The binder covers a patch of strands and loops on a DUF1425 domain-containing protein from Thermodesulfobacteriota. Exposed phenylalanine, methionine, leucine and proline side chains lie there among serines and basic residues. Every structure and binding outcome here is a prediction from a modeled complex, not a measurement.

Target: MRYISPTLIVLCTATLLSAGCTTVSQPEQVPGAHSNQEIIQTSAVDSSYPGLKRIIASQYLVGYISVVNPKLGSQGSFSKAQVTVQNLTQNRYELEYQYQWEDNAGFAVASPRPWKRFVLGPKEAKVFSEMALRQDASQTMFTVRLVDDAFIELNKQRNKK

Starting binder: NKPLSPEEEEILYKEAVKQLKENASEIKSRKELEEYLQEYAKEYPGLSPETQKKLEKVFKALL

The predicted pose of the binder on its target:
């Protein structure tokens, strides 16, 4: 009877499917780091487009969110930048972004702006543009990250018994 | 910085008002909003005195 081996494989697969929820949890659980410390790193920095760095500042977004279609131009004597943020998944994300403008030498030309919140639904893409408010602003960094409240809520859920 | 033409000053003023309102709406604390508006006002050294007065009125309306 050849069906015993396929049935055993299916039962092992079904067990792995049940443990799949555990497996999904395990790849995101770094020993010690999840229990006591935030796991925050600058995980994706794309400097390939001159004058417009694109930064994904939450490790949980790497591979799930992309920042594409960089443009750096002008409006009058002022620089203007644009990017597209794309959700590659079926998940809904609460995110925030920031442009930070610099002069040619890489020094900040203005105080940091408040982070701007947005929602990015499944497979959704949104365009974000900004004009510099100073003539000496010639390059910028676009950063996207998880909203702090959403990140804290995720950690509370993981720590809850 | 180059002197701004009247057209460039209008572009800057309109964008500054737009960004000021957008950024202020992201701030929940009255104290943080006041601090932000104080620092933001220092960032436009190239505006004419007339235009700077207009911008200060927008600041006050947000407080």
């Amino acid at each position: 009877m050849r069906y015993i081996s396929p049935t055993l494989i299916v039962l092992c697969t079904a067990t792995l499917l049940s443990a799949g929820c555990t497996t999904v949890s395990q790849p995101e659980q770094v020993p010690g780091a999840h229990s006591n410390q935030e796991i925050i790193q600058t995980s994706a920095v794309d400097s390939s487009y001159p004058g417009l760095k694109r930064i994904i500042a939450s490790q949980y977004l790497v591979g799930y969110i992309s920042v594409v279609n960089p443009k750096l131009g002008s409006q009058g004597s002022f620089s203007k930048a644009q990017v597209t943020v794309q959700n590659l998944t079926q998940n809904r994300y609460e995110l925030e972004y920031q442009y930070q403008w610099e002069d040619n030498a890489g020094f900040a030309v203005a105080s940091p702006r408040p982070w701007k919140r947005f929602v990015l639904g499944p497979k959704e893409a949104k365009v974000f543009s900004e004009m510099a408010l100073r003539q000496d602003a010639s390059q910028t960094m676009f950063t996207v990250r998880l909203v702090d409240d959403a990140f804290i809520e995720l950690n509370k859920q993981r720590n809850k018994k | 910085n180059k002197p701004l033409s009247p057209e460039e000053e209008e572009i800057l003023y309109k964008e500054a008002v737009k960004q000021l309102k957008e950024n202020a709406s992201e701030i929940k604390s009255r104290k943080e909003l006041e601090e932000y508006l104080q620092e933001y006002a220092k960032e436009y050294p190239g505006l004419s005195p007339e235009t700077q007065k207009k911008l200060e009125k927008v600041f006050k309306a947000l407080l």

The binder is a 63-residue minibinder that meets the target mainly through its first two helices. Each design alters the template, the best sequence so far. Changed residues always belong to the binder.

The first change is K28R, in the loop after helix 1, where Lys28 sits near the like charge of the target's Arg117. With K28R in place, predicted binding stays about level. Arg28 finds no lasting partner, and the swap keeps the positive charge, so little seems to be at stake. The template keeps lysine.

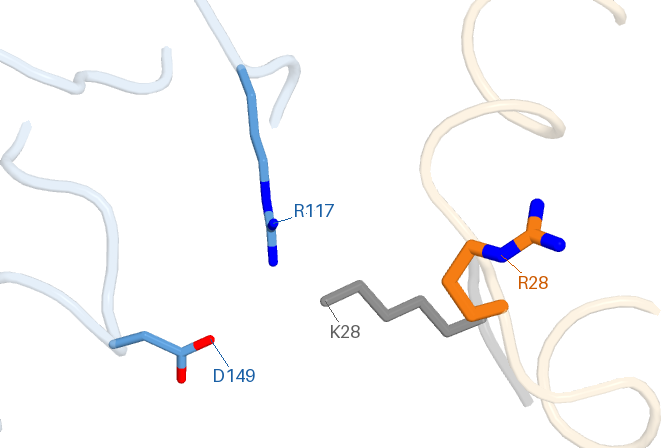
K28R near the target's Arg117 and Asp149, with the old side chain gray, the new one orange and target residues blue. The close-ups each come from a single predicted structure, whose polar contacts are dashed; the description keeps to bonds found in a majority of the models.

Next come A16I and Y40M together. Ala16, in helix 1, grazes the target's Leu133, while Tyr40, in helix 2, rests against Leu133 and Arg113. This binder is predicted to hold the target more tightly. Ile16 now presses on Leu133, and Met40 keeps the Arg113 contact. A larger aliphatic group plausibly covers the leucine better than alanine does, though neither change is tested alone. Both enter the template.

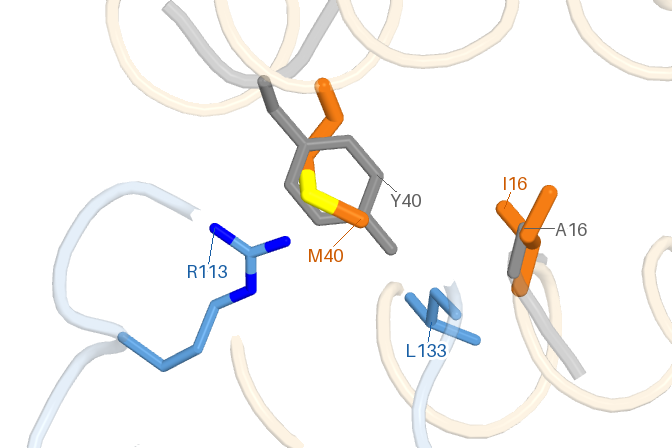
A16I and Y40M with the target's Arg113 and Leu133.

E8P and E26D alter opposite ends of helix 1. Glu8 hydrogen-bonds to the backbone and side chain of the target's Ser77, and Glu26 lies against its Lys116 and Arg117. Upon these changes, the complex is predicted to form far less readily, and no reliable binding arrangement emerges. Proline cannot supply those hydrogen bonds and may distort the helix, but the shorter Asp26 could also contribute. Both are dropped.

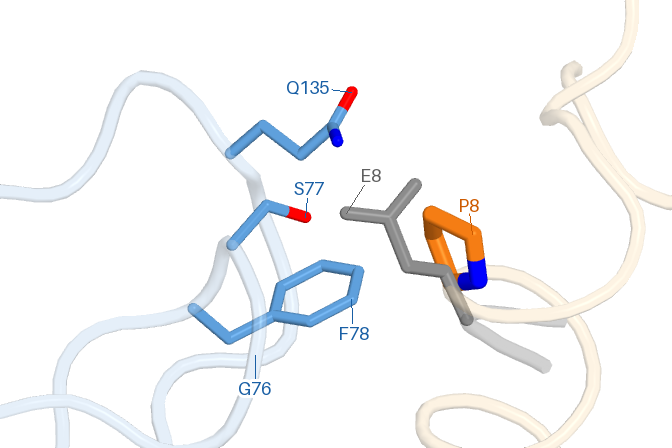
E8P beside the target's Gly76, Ser77, Phe78 and Gln135.

E8I replaces the same Ser77-bonding glutamate with a branched hydrocarbon. The predicted effect on binding is unfavorable. Ile8 settles against the target's Gly76 and Phe78, while the binder's Leu4 loses touch with Gln135 of the target. The new packing apparently does not repay the lost hydrogen bonds, and Glu8 stays.

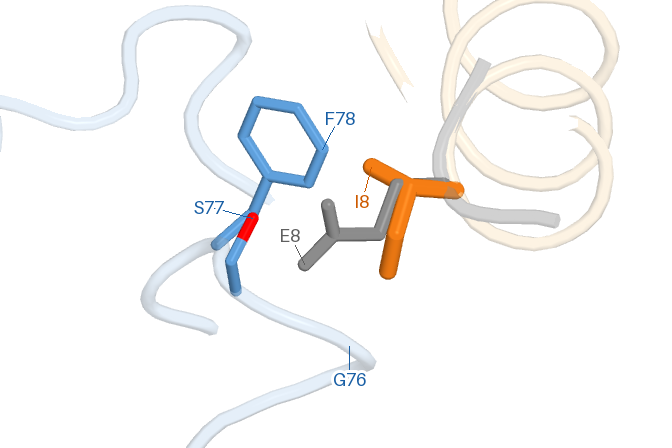
E8I with the target's Gly76, Ser77 and Phe78.

The next design pairs E15D with E39P. Glu15, in helix 1, hydrogen-bonds to the backbone of the target's Met131 and leans on Met131 and Leu133. Glu39, in helix 2, hydrogen-bonds to the target's Ser111. With these in place, predicted binding falls sharply, and the model cannot place the binder with confidence. Aspartate may fall short of Met131, proline may disrupt helix 2, or both. Neither is kept.

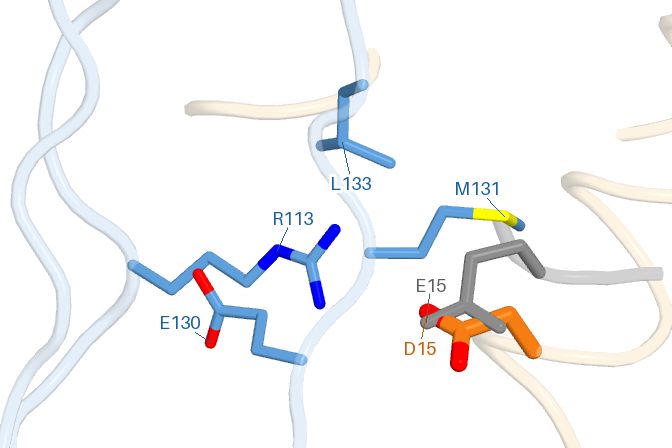
E15D near the target's Arg113, Glu130, Met131 and Leu133.

N1S changes the binder's first residue, which only brushes the target's Gln135. This version is predicted to bind much like the template. Ser1 makes no persistent contact, as one might expect of a loose chain end. The template is unchanged.

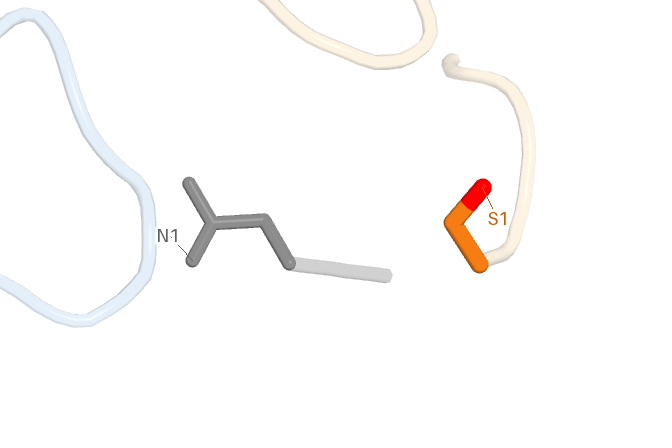
N1S, with the old binder laid onto the new pose and no target residue close enough to draw.

Y36V shrinks a helix 2 tyrosine that rests on the target's Pro114. Upon this change, the complex is predicted to form more readily. Val36 itself only skims the target's Arg113, but other contacts shift. The binder's Asn23 gains a hydrogen bond to Lys116, Met40 reaches Leu133, and Glu22 trades its salt bridge with Lys116 for packing. The Leu4 contact with Gln135 and the Glu15 contact with Leu133 disappear. Removing the ring may let the helices seat better. Val36 joins the template.

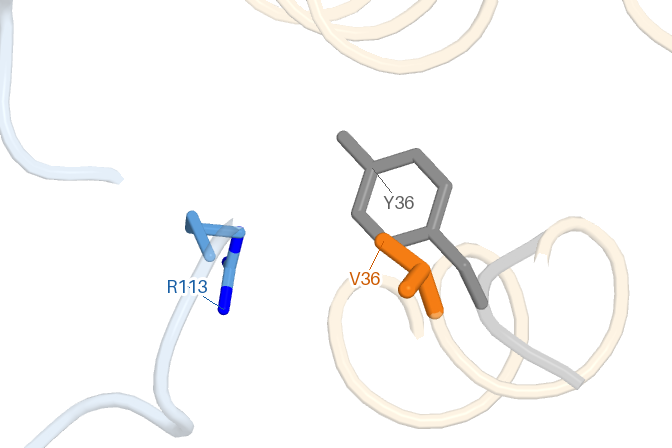
Y36V near the target's Arg113, with the old binder laid onto the new pose.

E15R reverses the charge of the glutamate that lies on the target's Met131 and bonds to its backbone. The predicted effect is strongly unfavorable, leaving no dependable model of the complex. Arginine is longer and donates hydrogen bonds where glutamate accepts them, so it probably cannot reproduce that backbone contact. Glu15 remains.

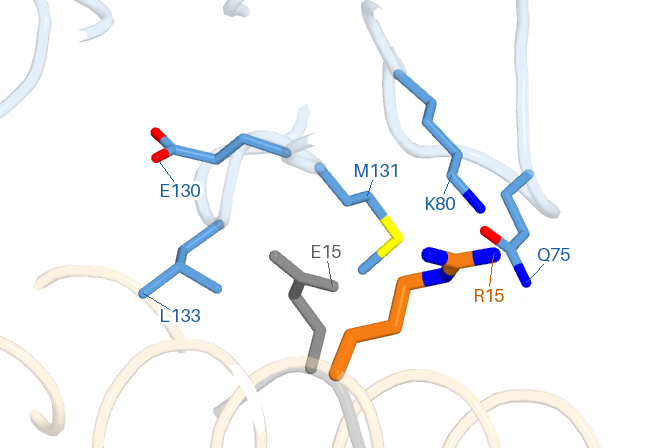
E15R, laid onto the earlier design's pose, among the target's Gln75, Lys80, Glu130, Met131 and Leu133.

E43F acts on helix 2. Glu43 forms a salt bridge with the target's Arg113, hydrogen-bonds to the backbone and side chain of Ser111, and touches Ala110 and Arg134. With E43F in place, predicted binding drops steeply. Phe43 retains only the Ala110 contact. This polar loop seems to need a carboxylate, whose charge and hydrogen bonds an aromatic ring cannot replace. The change is discarded.

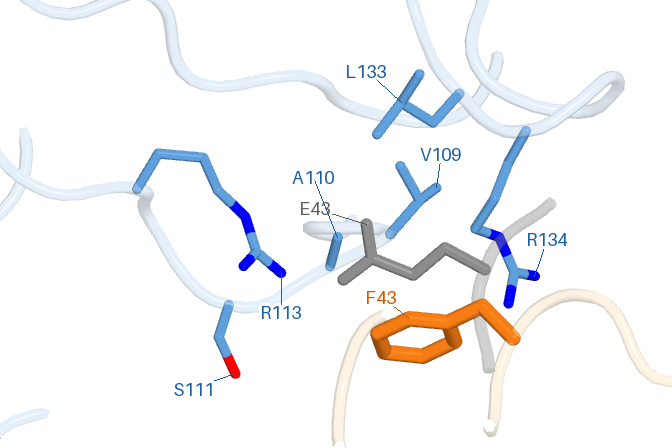
E43F with the target's Val109, Ala110, Ser111, Arg113, Leu133 and Arg134.

E22D and E26A shorten residues late in helix 1. Glu22 lies against the target's Lys116, near the like charge of Glu130. Glu26 touches the target's Pro114, Lys116 and Arg117 and bonds to the Arg117 backbone. This binder is predicted to bind about as tightly as the template. Asp22 still meets Lys116, while Ala26 keeps only Pro114. Glu26's other contacts look dispensable, unless Asp22 offsets their loss. The template stays as it is.

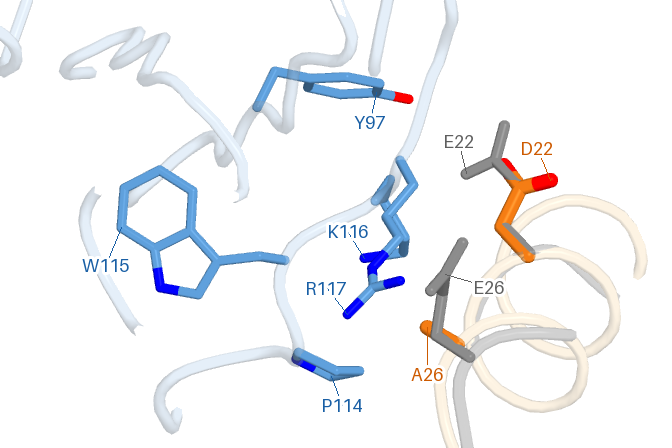
E22D and E26A with the target's Tyr97, Pro114, Trp115, Lys116 and Arg117.

E22S comes with Y44N. Glu22 rests on the target's Lys116, and Tyr44, just past helix 2, on its Leu133. Upon these changes, the complex is predicted to form much less readily. Ser22 still touches Lys116, but Asn44 hardly reaches Leu133. The binder's Asn23 also loses Pro114 and Lys116, and Glu43 loses its bond to the Ser111 backbone. Uncovering the leucine or removing the acid beside the lysine could each be responsible. Neither change is retained.

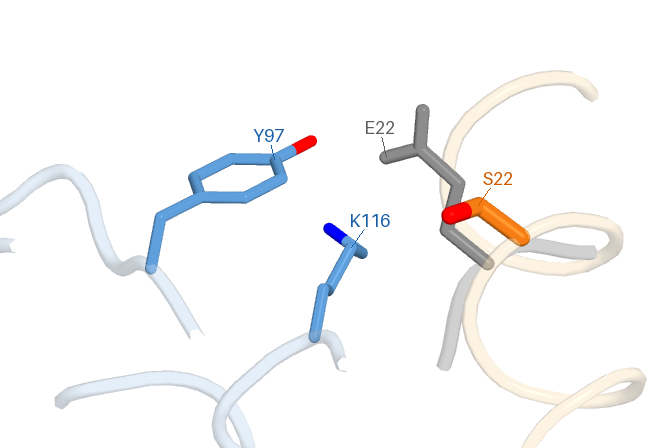
E22S beside the target's Tyr97 and Lys116.

E8D shortens the glutamate that hydrogen-bonds to the target's Ser77. The predicted effect is markedly unfavorable. Asp8 preserves those bonds and adds contact with Phe78, so the local contacts do not explain the result. Farther off, the binder's Asn23 and Glu26 lose contacts with Lys116, and Met40 leaves Leu133. Perhaps reaching Ser77 with a shorter side chain pulls the binder out of position. Glu8 is kept.

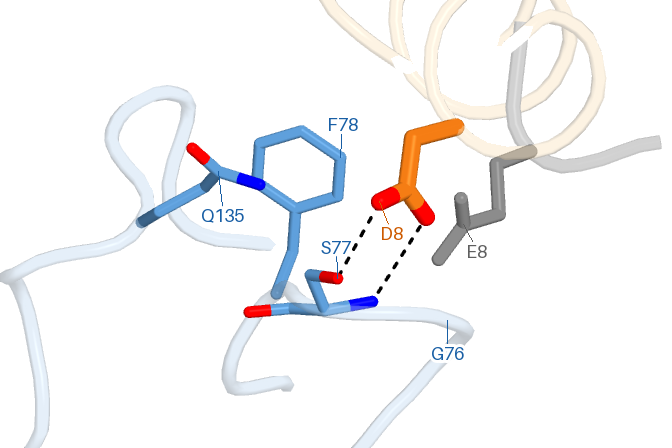
E8D with the target's Gly76, Ser77, Phe78 and Gln135.

E15F and I27G change the glutamate bonded to the target's Met131 backbone and a loop isoleucine lying on its Pro114. With both in place, predicted binding falls a long way, and the binder's placement becomes uncertain. Phenylalanine cannot make the hydrogen bond, and glycine has no side chain to cover the proline. The two costs cannot be separated, and both changes are left behind.

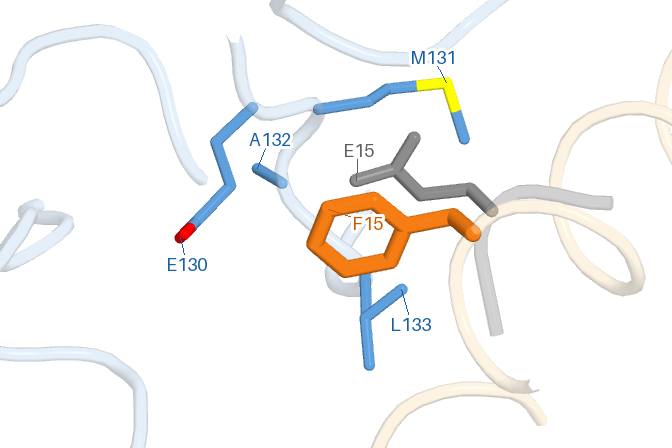
E15F, laid onto the earlier design's pose, near the target's Glu130, Met131, Ala132 and Leu133.

N23D puts a charge on the helix 1 asparagine that touches the target's Pro114 and hydrogen-bonds to Lys116. This design is predicted to bind far more loosely. Yet Asp23 keeps Pro114 and forms salt bridges with Arg113 and Lys116. Meanwhile the binder's Met40 loses Leu133, and its Pro45 loses Phe78. The salt bridges may not repay the cost of stripping water from a charge and the lost packing. Asn23 stays.

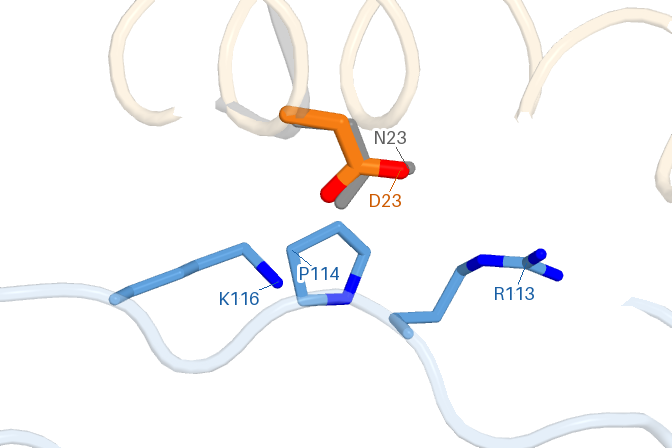
N23D with the target's Arg113, Pro114 and Lys116.

E22W places a large ring where glutamate lies against the target's Lys116. Upon this change, the complex is expected to form far less readily. Trp22 contacts the target's Trp115 and Lys116, but the binder's Glu15 and Gln19 both lose their hydrogen bonds to the Met131 backbone, with Gln19 bonding to Arg113 instead. The bulk probably displaces helix 1 from that strand. The change is set aside.

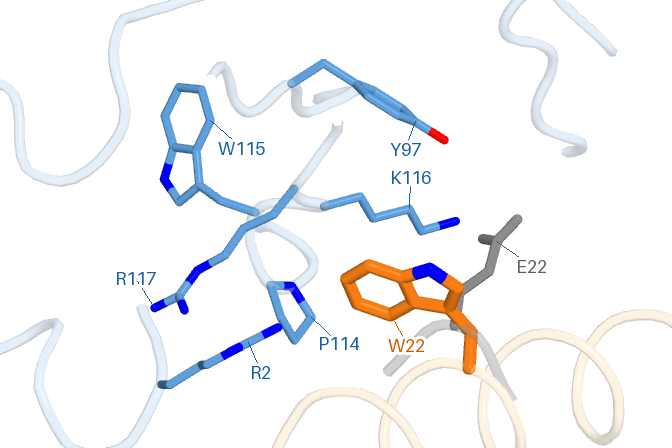
E22W among the target's Arg2, Tyr97, Pro114, Trp115, Lys116 and Arg117.

Q19R and E26Y both enlarge helix 1 residues. Gln19 bonds to the target's Met131 backbone and touches Glu130 and Leu133, while Glu26 spans its Pro114, Lys116 and Arg117. The predicted effect is heavily unfavorable, with no trustworthy bound arrangement. Arg19 may break the backbone bond and repel the target's Arg113, although Tyr26 could also crowd its site. Neither is carried forward.

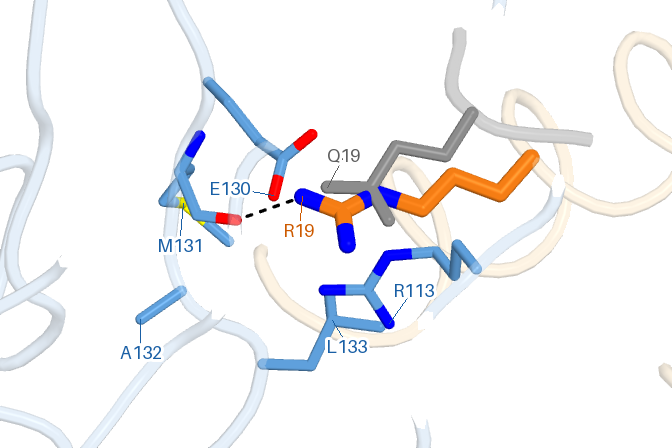
Q19R near the target's Arg113, Glu130, Met131, Ala132 and Leu133.

E39H replaces the helix 2 glutamate resting on the target's Ser111. With E39H in place, predicted binding falls substantially. His39 scarcely meets the serine, and contacts from the binder's Asn23 to Lys116, Glu26 to Arg117 and Met40 to Leu133 disappear. A flexible acid may suit this basic neighborhood better, though the small local difference hardly explains so large a drop. Glu39 remains.

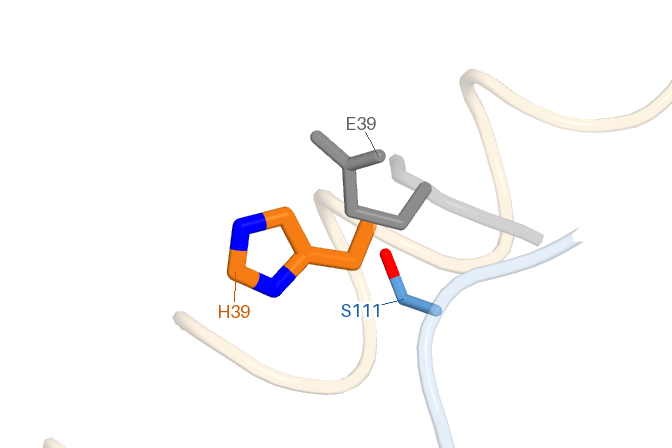
E39H beside the target's Ser111.

The best design overall carries A16I, Y36V and Y40M. It is predicted to bind far better than the starting binder, with a confidently modeled interface.

Final binder: NKPLSPEEEEILYKEIVKQLKENASEIKSRKELEEVLQEMAKEYPGLSPETQKKLEKVFKALL

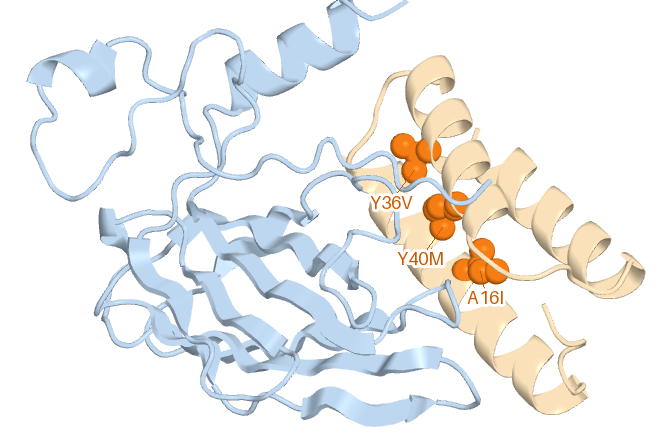
The final complex, with the target pale blue, the binder pale orange and side chains that differ from the start as orange spheres.

The predictions favor a binder that covers the target's exposed hydrophobic residues while meeting its backbone with polar side chains of the proper length. The binder's Leu12, Ile16, Met40 and Tyr44 surround the target's Leu133. Leu4, Leu12 and Pro45 cover Phe78, Ile11 lies on Met131, and Ile27 on Pro114, though none of these is tested alone. At position 36, small valine is preferred to tyrosine.

The favored polar contacts run from the binder's Glu8 to Ser77, Glu15 and Gln19 to the Met131 backbone, neutral Asn23 to Lys116, and Glu39 and Glu43 to the loop carrying Ser111 and Arg113. Positions 1 and 28 tolerate similar residues, and alanine at 26 is tolerated alongside aspartate at 22. The models argue against shortening Glu8, reversing the charge at 15, charging position 23 negatively, putting bulky rings at 22 or 43 or histidine at 39, and probably proline within the helices. A new salt bridge or packing contact is no sign of better predicted binding when established contacts are lost with it.